# Side-chain replacements in an antibody Fv directed at an actinomycete acetyltransferase

The surface considered here lay on the [ribosomal protein bS18]-alanine N-acetyltransferase of Actinomycetes. It ran from a helix across several β-strands to a loop rich in glycine and tyrosine, and mixed charged side chains with exposed hydrophobic ones. All structures and binding changes came from computation, and none was measured in the laboratory.

Target sequence: MTREATEADVAAIAAIEQACFGGSAWSEALVREEVVSDRHVVLVDDDLTAYGAVSLAGETADLDRIAVLPGARGRGIARDVLEELVDRARDLGAGRLLLEVAADNAPAIGLYESFGFDTISTRRGYYAGGVDALVMELTIAEWR

Starting Fv: VH: EVQLLESGGGLVQPGGSLRLSCAASGFTISNFDTNWVRQAPGKGLEWVSSINPDGGNIYYADSVKGRFTISRDNSKNTLYLQMNSLRAEDTAVYYCAGRPGFFGFEVWGQGTTVTVSS VL: DIQMTQSPSSLSASVGDRVTITCRSSQRILNDLNWYQQKPGKAPKLLIFVGTYLASGVPSRFRGSGSETDFTLTISGLQPEDSATYYCQQDNDEDMTFGGGTKVEIK

Co-folded model of the target and the binder:
């Protein structure tokens, strides 16, 4: 089950960030800004083991984050969160969802491709070790 | 709200050095790629340098390689540009720019002016 | 590196006109093309990203189109506040080069 995050969830989301991203984790202050902003949708699962965030700019939404604690992986939670984020973005008027992902992140790319995301752009050498970033798009009106 | 604020511009002689600073607020600078972009008087925009979110990838325009060094101090949430061996053609307004939404430079500072003149 | 050729270098048009600015890259860059507006004495403002996507708060009279090597910014129904210089920028590779700019003036 997924639900909208509230300010009460900020500490738990920050803990998920630290566990998943370490030194690249969002600060608690940034997490709070995401949760309280009317430009963002932040969802958590009931057990607070996963969260995801999209930002909205008119017709376009951007997938800012999707994270699942290591101990909760392999249960389809990332897929459930992403599905609800897409539904929420559509309900708020977005026609498309964009994201960026490391070209060597096969699990994430596999998840996104299963949702119907297509690669539309590349940022060559964006990540450490010369790894490209892929820009992927989902047309929300055609998503099923 | 996200903001970038540059400082450190000024007048310097050719061959001199100057260090620019860009203080970020409303976002953590190490989570996003951040950039320096310059504009010579009456000229177009020129990308100068970038540092990506993981801190391992730093890039420079050919015109500044070997003379300029981009860096950041995560504890101060601040981006820097160390400019050495300055030339008259480095005279410009220097902007700090970032991609907190990942697509295009969404956030710009007001710029700081560097004048290289004898 | 990737060269961006922008055309025209300047133009003059009336309120209500349709204005077209082109940007051509020296290499194929998929859709990795951004458009910026800059008014005198101000920092640039992002208008369009990834070729066609409108940035937050940008009026719908602005439209990006094209892909690969040939890109177009169209302003439909030019307004007085659109008097500015417009820049394209590729971010397909690490050098993120800008076009030379197009100055749009209102007659």
């Amino acid at each position: 089950m997924t639900r909208e995050a509230t300010e009460a969830d900020v500490a738990a989301i920050a803990a998920i960030e630290q566990a998943c991203f370490g030194g690249s984790a969002w600060s608690e202050a940034l997490v709070r800004e995401e949760v309280v902003s009317d430009r963002h949708v932040v969802l958590v699962d009931d057990d607070l083991t996963a969260y995801g965030a999209v930002s909205l700019a008119g017709e376009t939404a951007d997938l800012d984050r999707i994270a699942v604690l290591p101990g909760a992986r392999g249960r389809g939670i990332a897929r459930d969160v992403l599905e609800e984020l897409v539904d929420r973005a559509r309900d708020l008027g977005a026609g498309r969802l964009l994201l960026e992902v490391a070209a060597d992140n096969a699990p994430a790319i596999g998840l996104y491709e299963s949702f119907g995301f297509d690669t539309i752009s590349t940022r060559r050498g964006y990540y450490a070790g010369g790894v490209d970033a892929l820009v992927m798009e989902l047309t929300i009106a055609e998503w099923r | 709200e996200v903001q970038l604020l540059e400082s450190g511009g000024g007048l310097v002689q050719p061959g001199g050095s100057l260090r620019l600073s860009c203080a970020a607020s409303g976002f953590t600078i190490s989570n996003f790629d951040t950039n320096w972009v310059r504009q010579a008087p009456g000229k177009g925009l020129e990308w100068v340098s970038s540092i990506n979110p993981d801190g391992g990838n730093i890039y420079y325009a050919d015109s500044v390689k070997g003379r300029f060094t981009i860096s950041r101090d995560n504890s101060k949430n601040t981006l820097y540009l160390q400019m050495n061996s300055l030339r008259a053609e480095d005279t410009a307004v220097y902007y700090c720019a970032g991609r907190p939404g990942f697509f295009g430079f969404e956030v710009w500072g007001q710029g700081t002016t560097v004048t290289v003149s004898s | 590196d990737i060269q961006m050729t922008q055309s025209p270098s300047s133009l003059s048009a009336s309120v209500g006109d349709r204005v077209t600015i082109t940007c051509r890259s020296s290499q194929r860059i998929l859709n990795d093309l951004n458009w910026y507006q800059q008014k005198p004495g101000k920092a640039p403002k992002l208008l369009i990203f990834v070729g066609t996507y409108l940035a937050s708060g940008v009026p719908s009279r602005f439209r990006g189109s094209g892909s690969e090597t040939d890109f177009t910014l169209t302003i439909s129904g030019l307004q007085p506040e659109d008097s500015a210089t417009y820049y394209c920028q590729q971010d397909n590779d690490e050098d993120m080069t800008f076009g030379g700019g197009t100055k749009v003036e209102i007659k």

Heavy- and light-chain residues carry the prefixes H: and L:, and unprefixed residues belong to the target. Numbering is sequential along each chain and follows no antibody scheme. Each mutant was made from, and compared with, the best design so far, termed the reference. The first reference was the starting Fv, which had no reliably predicted placement on the target.

## H:asparagine 31 to aspartate

H:Asn31, in CDR-H1, had no assignable contacts. When aspartate was introduced, the prediction was looser binding. The mutant also lacked a reliable placement, so no contact explained the loss, and it was discarded.

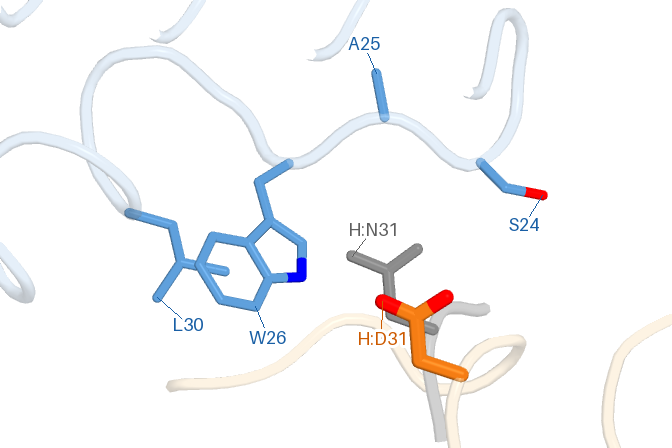
H:asparagine 31 to aspartate near target Ser24, Ala25, Trp26 and Leu30, with the old side chain gray, the new one orange and target residues blue. The close-ups each come from a single predicted structure, whose polar contacts are dashed; the discussion ignores those that don't recur across predictions.

## H:aspartate 54 to serine

This replacement removed a negative charge from CDR-H2, at a position with no known partner. With serine in place, predicted binding weakened. The orientation of the Fv remained uncertain, leaving the cause open, and H:Asp54 was retained.

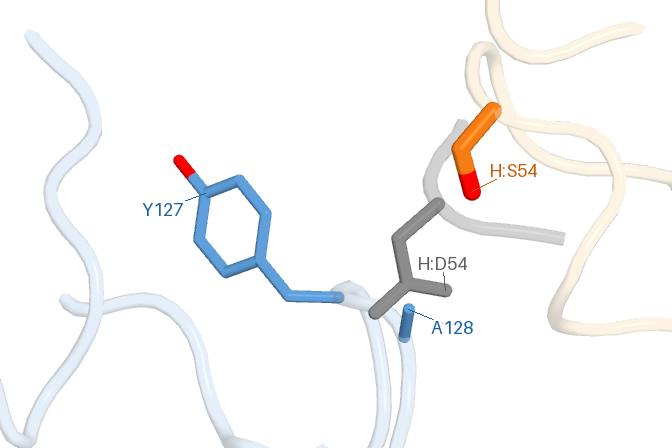
H:aspartate 54 to serine, with target Tyr127 and Ala128.

## H:aspartate 33 to glutamate and L:glutamate 94 to leucine

One replacement lengthened an acid in CDR-H1, and the other made an acid in CDR-L3 hydrophobic. Neither original residue had defined contacts. All told, the mutant was predicted to bind much as the reference did. It acquired no settled position, and neither change was kept.

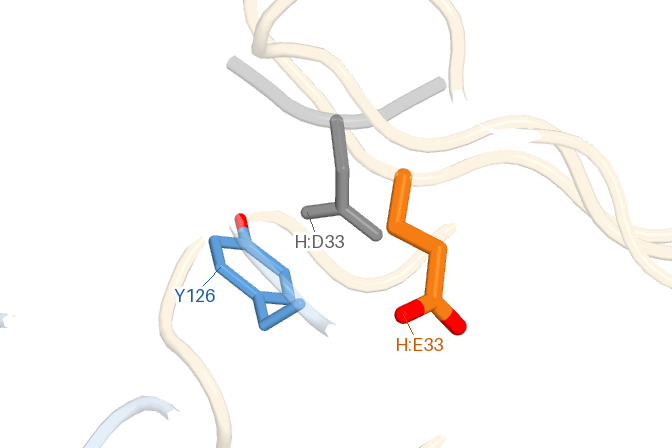
H:aspartate 33 to glutamate, with target Tyr126.

## H:asparagine 31 to phenylalanine

Here the small amide of H:Asn31, still without an identifiable partner, gave way to an aromatic ring. The modelled result was looser binding. Hydrophobic bulk did not fix the Fv on the target, and the mutant was set aside.

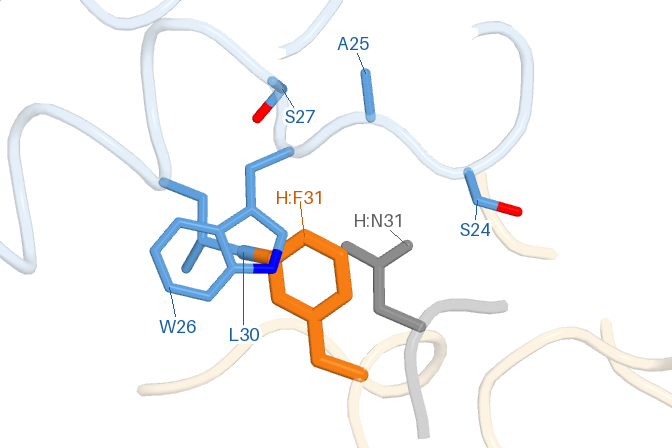
H:asparagine 31 to phenylalanine, with target Ser24, Ala25, Trp26, Ser27 and Leu30.

## H:aspartate 33 to threonine

H:Asp33, whose contacts were undefined, was exchanged for a neutral, branched residue. Once threonine was introduced, computed binding stayed about the same. H:Thr33 only grazed Tyr126, apparently too little to matter, and the aspartate remained.

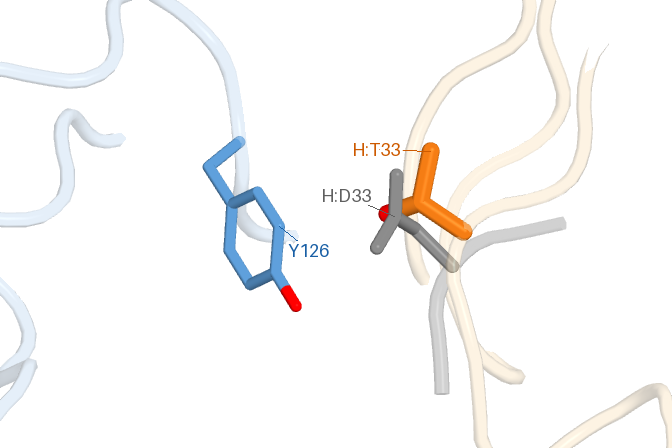
H:aspartate 33 to threonine, with target Tyr126.

## H:arginine 99 to lysine

H:Arg99, in CDR-H3, had no established partner, and lysine preserved its charge. Overall, this mutant was predicted to bind more weakly and was dropped. The broad guanidinium group may have offered something an amine could not, but no dependable complex was available to show it.

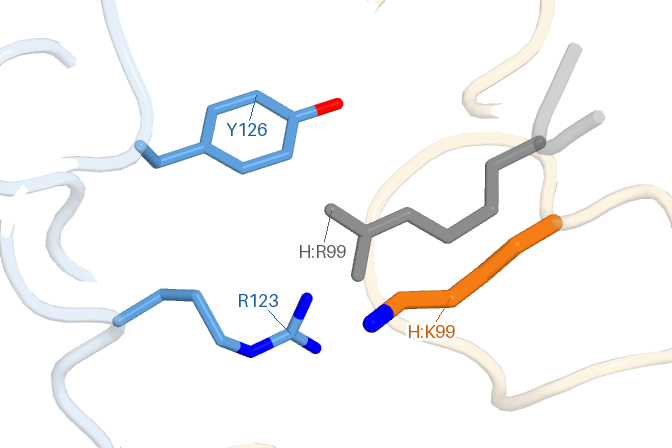
H:arginine 99 to lysine, with target Arg123 and Tyr126.

## L:aspartate 93 to lysine

This replacement reversed a charge in CDR-L3, where no contacts could yet be assigned. With lysine introduced, looser binding was predicted. The docking stayed unresolved, so an electrostatic cause could only be suspected, and L:Asp93 was preserved.

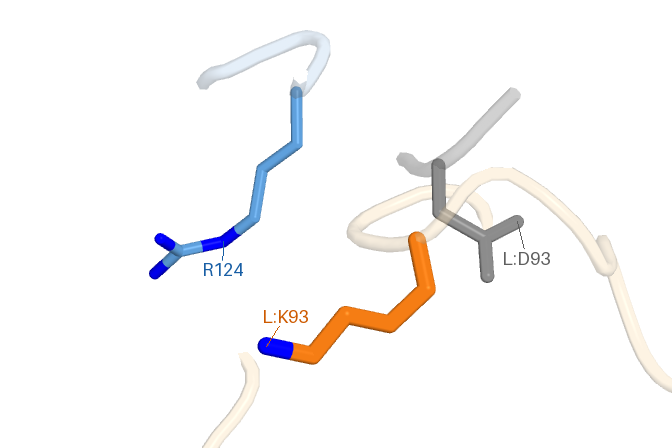
L:aspartate 93 to lysine, with target Arg124.

## H:aspartate 54 to asparagine and L:aspartate 32 to tyrosine

Acids in CDR-H2 and CDR-L1, both without known partners, were neutralized together. When the pair was introduced, modelled binding weakened. No trustworthy interface emerged, the loss could not be assigned to either replacement, and both were discarded.

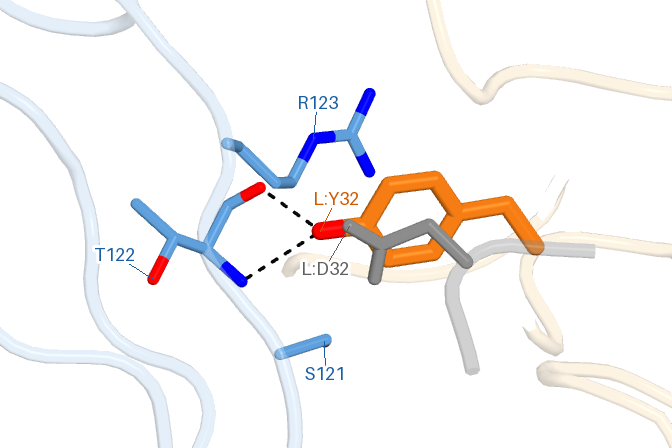
L:aspartate 32 to tyrosine, with target Ser121, Thr122 and Arg123.

## H:asparagine 31 to arginine

H:Asn31, with no defined contacts, was replaced by a long, basic residue. All told, the mutant was predicted to bind more strongly, and it became the reference.

The Fv now took up a well-defined position. H:Arg31 lay against Trp26 and Leu30 and formed salt bridges with Glu34 and Asp64. Arginine probably suited this patch because its stem could cover the hydrophobic residues while its tip reached the acids. Aspartate offered the opposite charge and phenylalanine only a nonpolar surface, consistent with their poorer predictions.

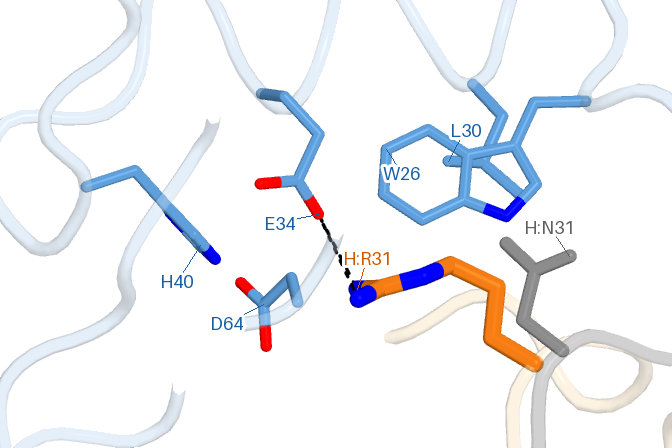
H:asparagine 31 to arginine, with target Trp26, Leu30, Glu34, His40 and Asp64 and the earlier binder superimposed on the new pose.

## H:phenylalanine 103 to tyrosine and L:asparagine 92 to tyrosine

In CDR-H3, H:Phe103 rested on Thr60 and Asp62. In CDR-L3, L:Asn92 packed against Arg124 and hydrogen-bonded to it, partly from backbone to backbone. Introducing both tyrosines gave looser predicted binding, and the pair was rejected.

The mutant no longer had a reliable placement. An added hydroxyl at H:103 or a bulky ring at L:92 might have disturbed a close fit, but their effects were not separated.

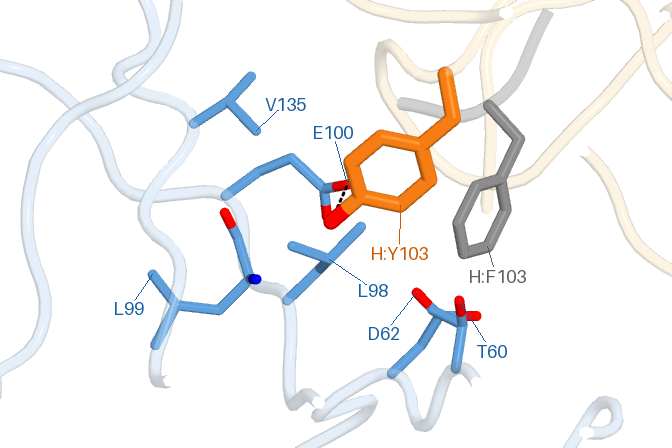
H:phenylalanine 103 to tyrosine, with target Thr60, Asp62, Leu98, Leu99, Glu100 and Val135.

## L:asparagine 31 to lysine

L:Asn31, in CDR-L1, made a hydrogen bond to the backbone of Ile120. With lysine introduced, computed binding improved, and this mutant became the reference.

L:Lys31 itself had no persistent target contact. Elsewhere H:Asp33 gained a hydrogen bond to Tyr126, while H:Thr28 left Leu30 and hydrogen bonds were lost from H:Asn57 to the Tyr127 backbone and from L:Asn92 to Arg124. These shifts did not clearly explain the gain, which may have been indirect.

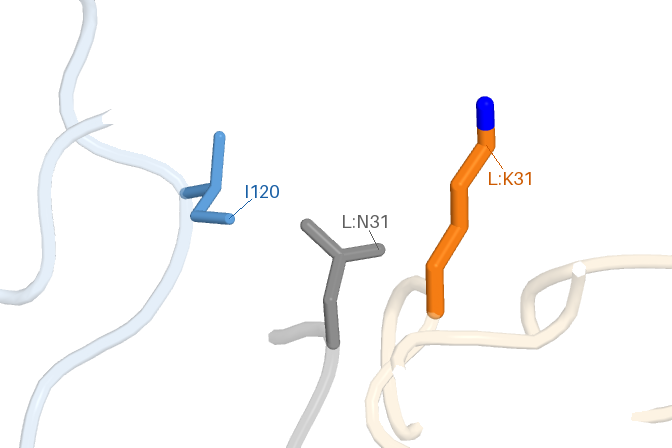
L:asparagine 31 to lysine, with target Ile120.

## H:proline 53 to isoleucine

H:Pro53, in CDR-H2, packed against Tyr126. On balance, the isoleucine mutant was predicted to bind more weakly, and it was not retained.

H:Ile53 made only glancing contact with Tyr126. H:Asn57 gained packing on Tyr127 and hydrogen bonds to the backbones of Tyr126 and Tyr127, evidently without compensating. The branched side chain seemed to give up the proline's fit while offering no polar interaction in return.

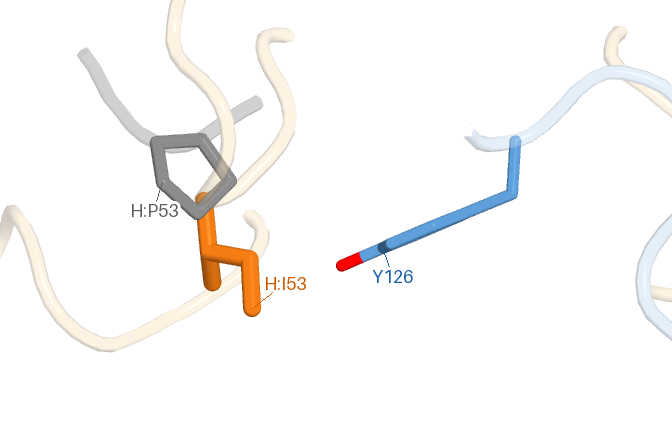
H:proline 53 to isoleucine, with target Tyr126 and the earlier binder superimposed on the new pose.

## H:tyrosine 59 to phenylalanine

H:Tyr59, in CDR-H2, hydrogen-bonded to the backbone of Arg124. When its hydroxyl was removed, predicted binding held steady, and the reference was unchanged.

H:Phe59 merely brushed Gly125. H:Asn57 gained hydrogen bonds to the Tyr126 and Tyr127 backbones and L:Leu30 settled on Ser121, whereas packing was lost between H:Pro53 and Tyr126 and between L:Tyr53 and Glu137. The hydroxyl appeared dispensable, perhaps because neighbouring residues could hold the same loop.

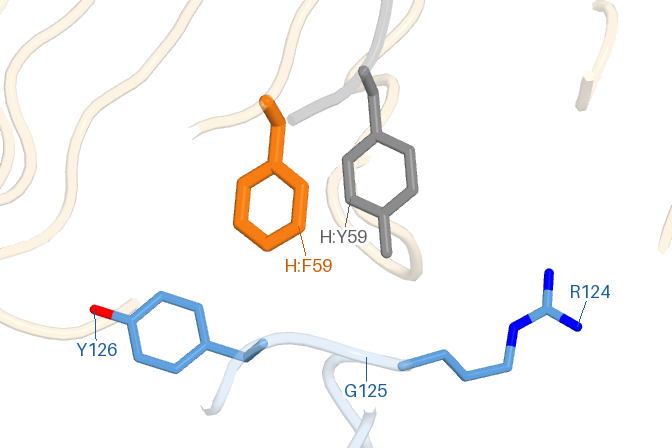
H:tyrosine 59 to phenylalanine, with target Arg124, Gly125 and Tyr126.

## H:proline 53 to arginine and H:phenylalanine 102 to isoleucine

H:Pro53 lay on Tyr126, while H:Phe102, in CDR-H3, packed on Glu100 and hydrogen-bonded through its backbone to Arg123. With both replacements introduced, modelled binding improved, and the mutant became the reference.

H:Arg53 formed a salt bridge with Glu100 and a hydrogen bond to Tyr126, and H:Ile102 packed against Leu98, Glu100 and Val135. H:Thr28 returned to Leu30, H:Asn57 engaged Ala128 and the Tyr127 backbone, and L:Tyr53 lost its packing on Glu137. Arginine plausibly supplied the polar interactions that isoleucine at H:53 could not, while H:Ile102 suited the aliphatic strand surface. Neither was tested alone, so the credit belonged to the pair.

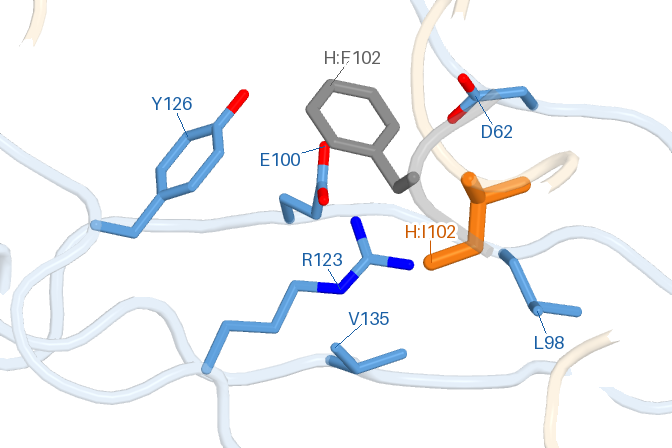
H:phenylalanine 102 to isoleucine, with target Asp62, Leu98, Glu100, Arg123, Tyr126 and Val135.

## L:aspartate 32 to serine

L:Asp32, in CDR-L1, made a hydrogen bond to Ser121. All told, the serine mutant was predicted to bind more strongly, and it was adopted as the reference.

L:Ser32 hydrogen-bonded to Ser121 through both backbone and side chain, and also to the backbone of Thr122. H:Gly101 gained a backbone hydrogen bond to Arg123, and packing appeared between H:Arg31 and Asp64 and between H:Ile102 and Leu99. L:Leu30 and L:Asn92 lost contacts with Thr122, as did H:Asn57 with Ala128. A small, neutral hydroxyl probably fitted against this strand more easily than a carboxylate, or than the tyrosine tried earlier alongside another replacement.

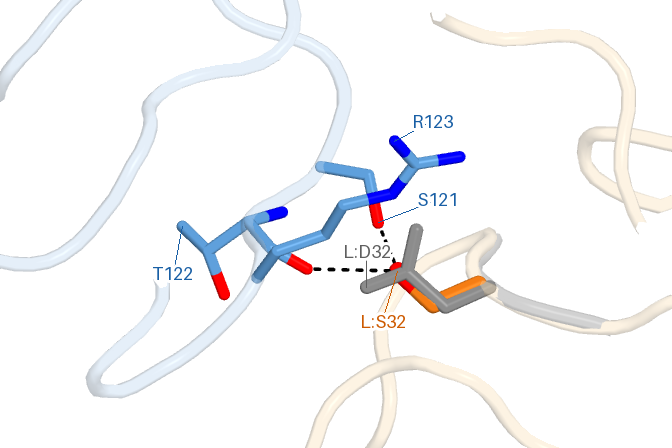
L:aspartate 32 to serine, with target Ser121, Thr122 and Arg123.

## H:phenylalanine 27 to leucine

H:Phe27, in CDR-H1, had only marginal contact with Glu33. Introducing leucine left predicted binding about the same. H:Leu27 was equally peripheral, suggesting that the position contributed little directly, and the phenylalanine stayed.

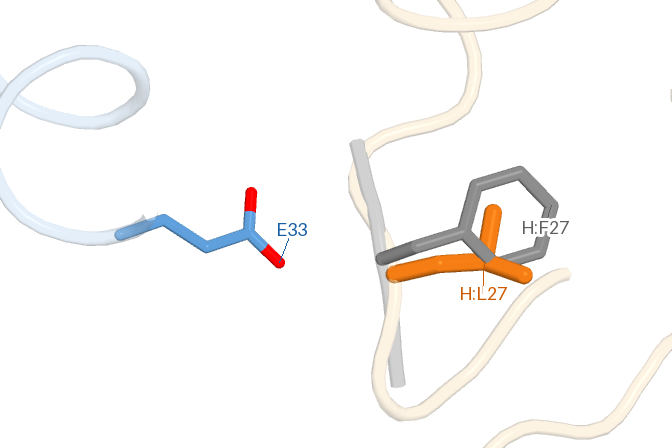
H:phenylalanine 27 to leucine, with target Glu33.

## H:tyrosine 59 to lysine and L:leucine 30 to arginine

H:Tyr59 now hydrogen-bonded to the backbone of Gly125, and L:Leu30, in CDR-L1, packed on Ser121. With both basic residues introduced, computed binding showed little change, and neither was carried forward.

H:Lys59 scarcely reached Gly125, whereas L:Arg30 packed on Ile120 and Ser121 and hydrogen-bonded to the backbone of Thr119. The changes may have offset each other, or both positions may have been tolerant, as the phenylalanine mutant had suggested for H:59.

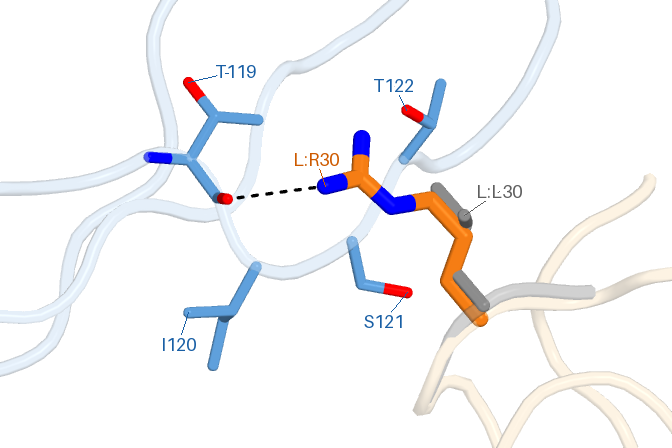
L:leucine 30 to arginine, with target Thr119, Ile120, Ser121 and Thr122.

## The resulting design and the preferences of the target

The best design carried H:Arg31, H:Arg53, H:Ile102, L:Lys31 and L:Ser32. It had a confidently modelled interface and was predicted to bind far better than the starting Fv.

Final Fv: VH: EVQLLESGGGLVQPGGSLRLSCAASGFTISRFDTNWVRQAPGKGLEWVSSINRDGGNIYYADSVKGRFTISRDNSKNTLYLQMNSLRAEDTAVYYCAGRPGIFGFEVWGQGTTVTVSS VL: DIQMTQSPSSLSASVGDRVTITCRSSQRILKSLNWYQQKPGKAPKLLIFVGTYLASGVPSRFRGSGSETDFTLTISGLQPEDSATYYCQQDNDEDMTFGGGTKVEIK

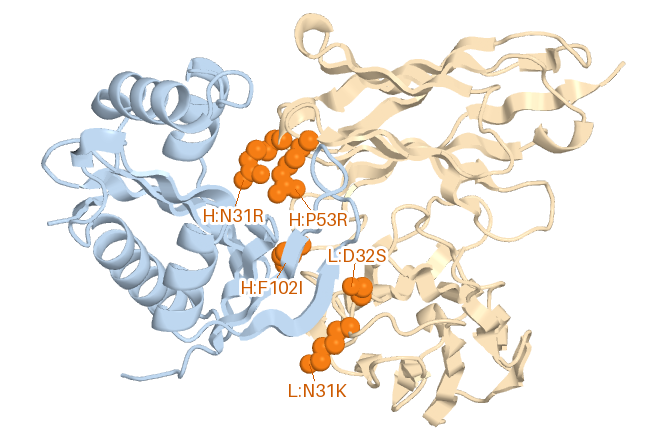
The final complex, with the target pale blue, the binder pale orange and side chains that differ from the start as orange spheres.

The predictions favored long, basic side chains opposite the target's acids. The clearest case was H:Arg31, which paired with Glu34 and Asp64 while covering Trp26 and Leu30. H:Arg53 similarly reached Glu100, although it was assessed only together with H:Ile102. Across the strands, the modelled interface relied on hydrophobic residues, with H:Ile102 on Asp62 and Leu98 to Glu100, H:Phe103 on Ala57, Thr60 and Asp62, and L:Val50 and L:Tyr53 on Leu98.

From Ser121 to Tyr127, the predictions favored compact hydrogen-bonding partners, notably L:Ser32, supported by L:Asn92, H:Asp33, H:Asn52 and H:Asn57. L:Lys31 was also preferred, although its only final contact was a backbone hydrogen bond to Ser121. The target's Arg123 and Arg124 formed salt bridges with L:Asp91 and L:Asp93, respectively, which argued for keeping CDR-L3 acidic there. H:27 and H:59 tolerated the replacements tried.

The predictions disfavored aspartate or phenylalanine at H:31, isoleucine at H:53, and tyrosines at H:103 and L:92 together. They also disfavored serine at H:54, lysine at H:99 or L:93, and H:Asn54 combined with L:Tyr32, although these were examined only before the Fv had a defined position on the target.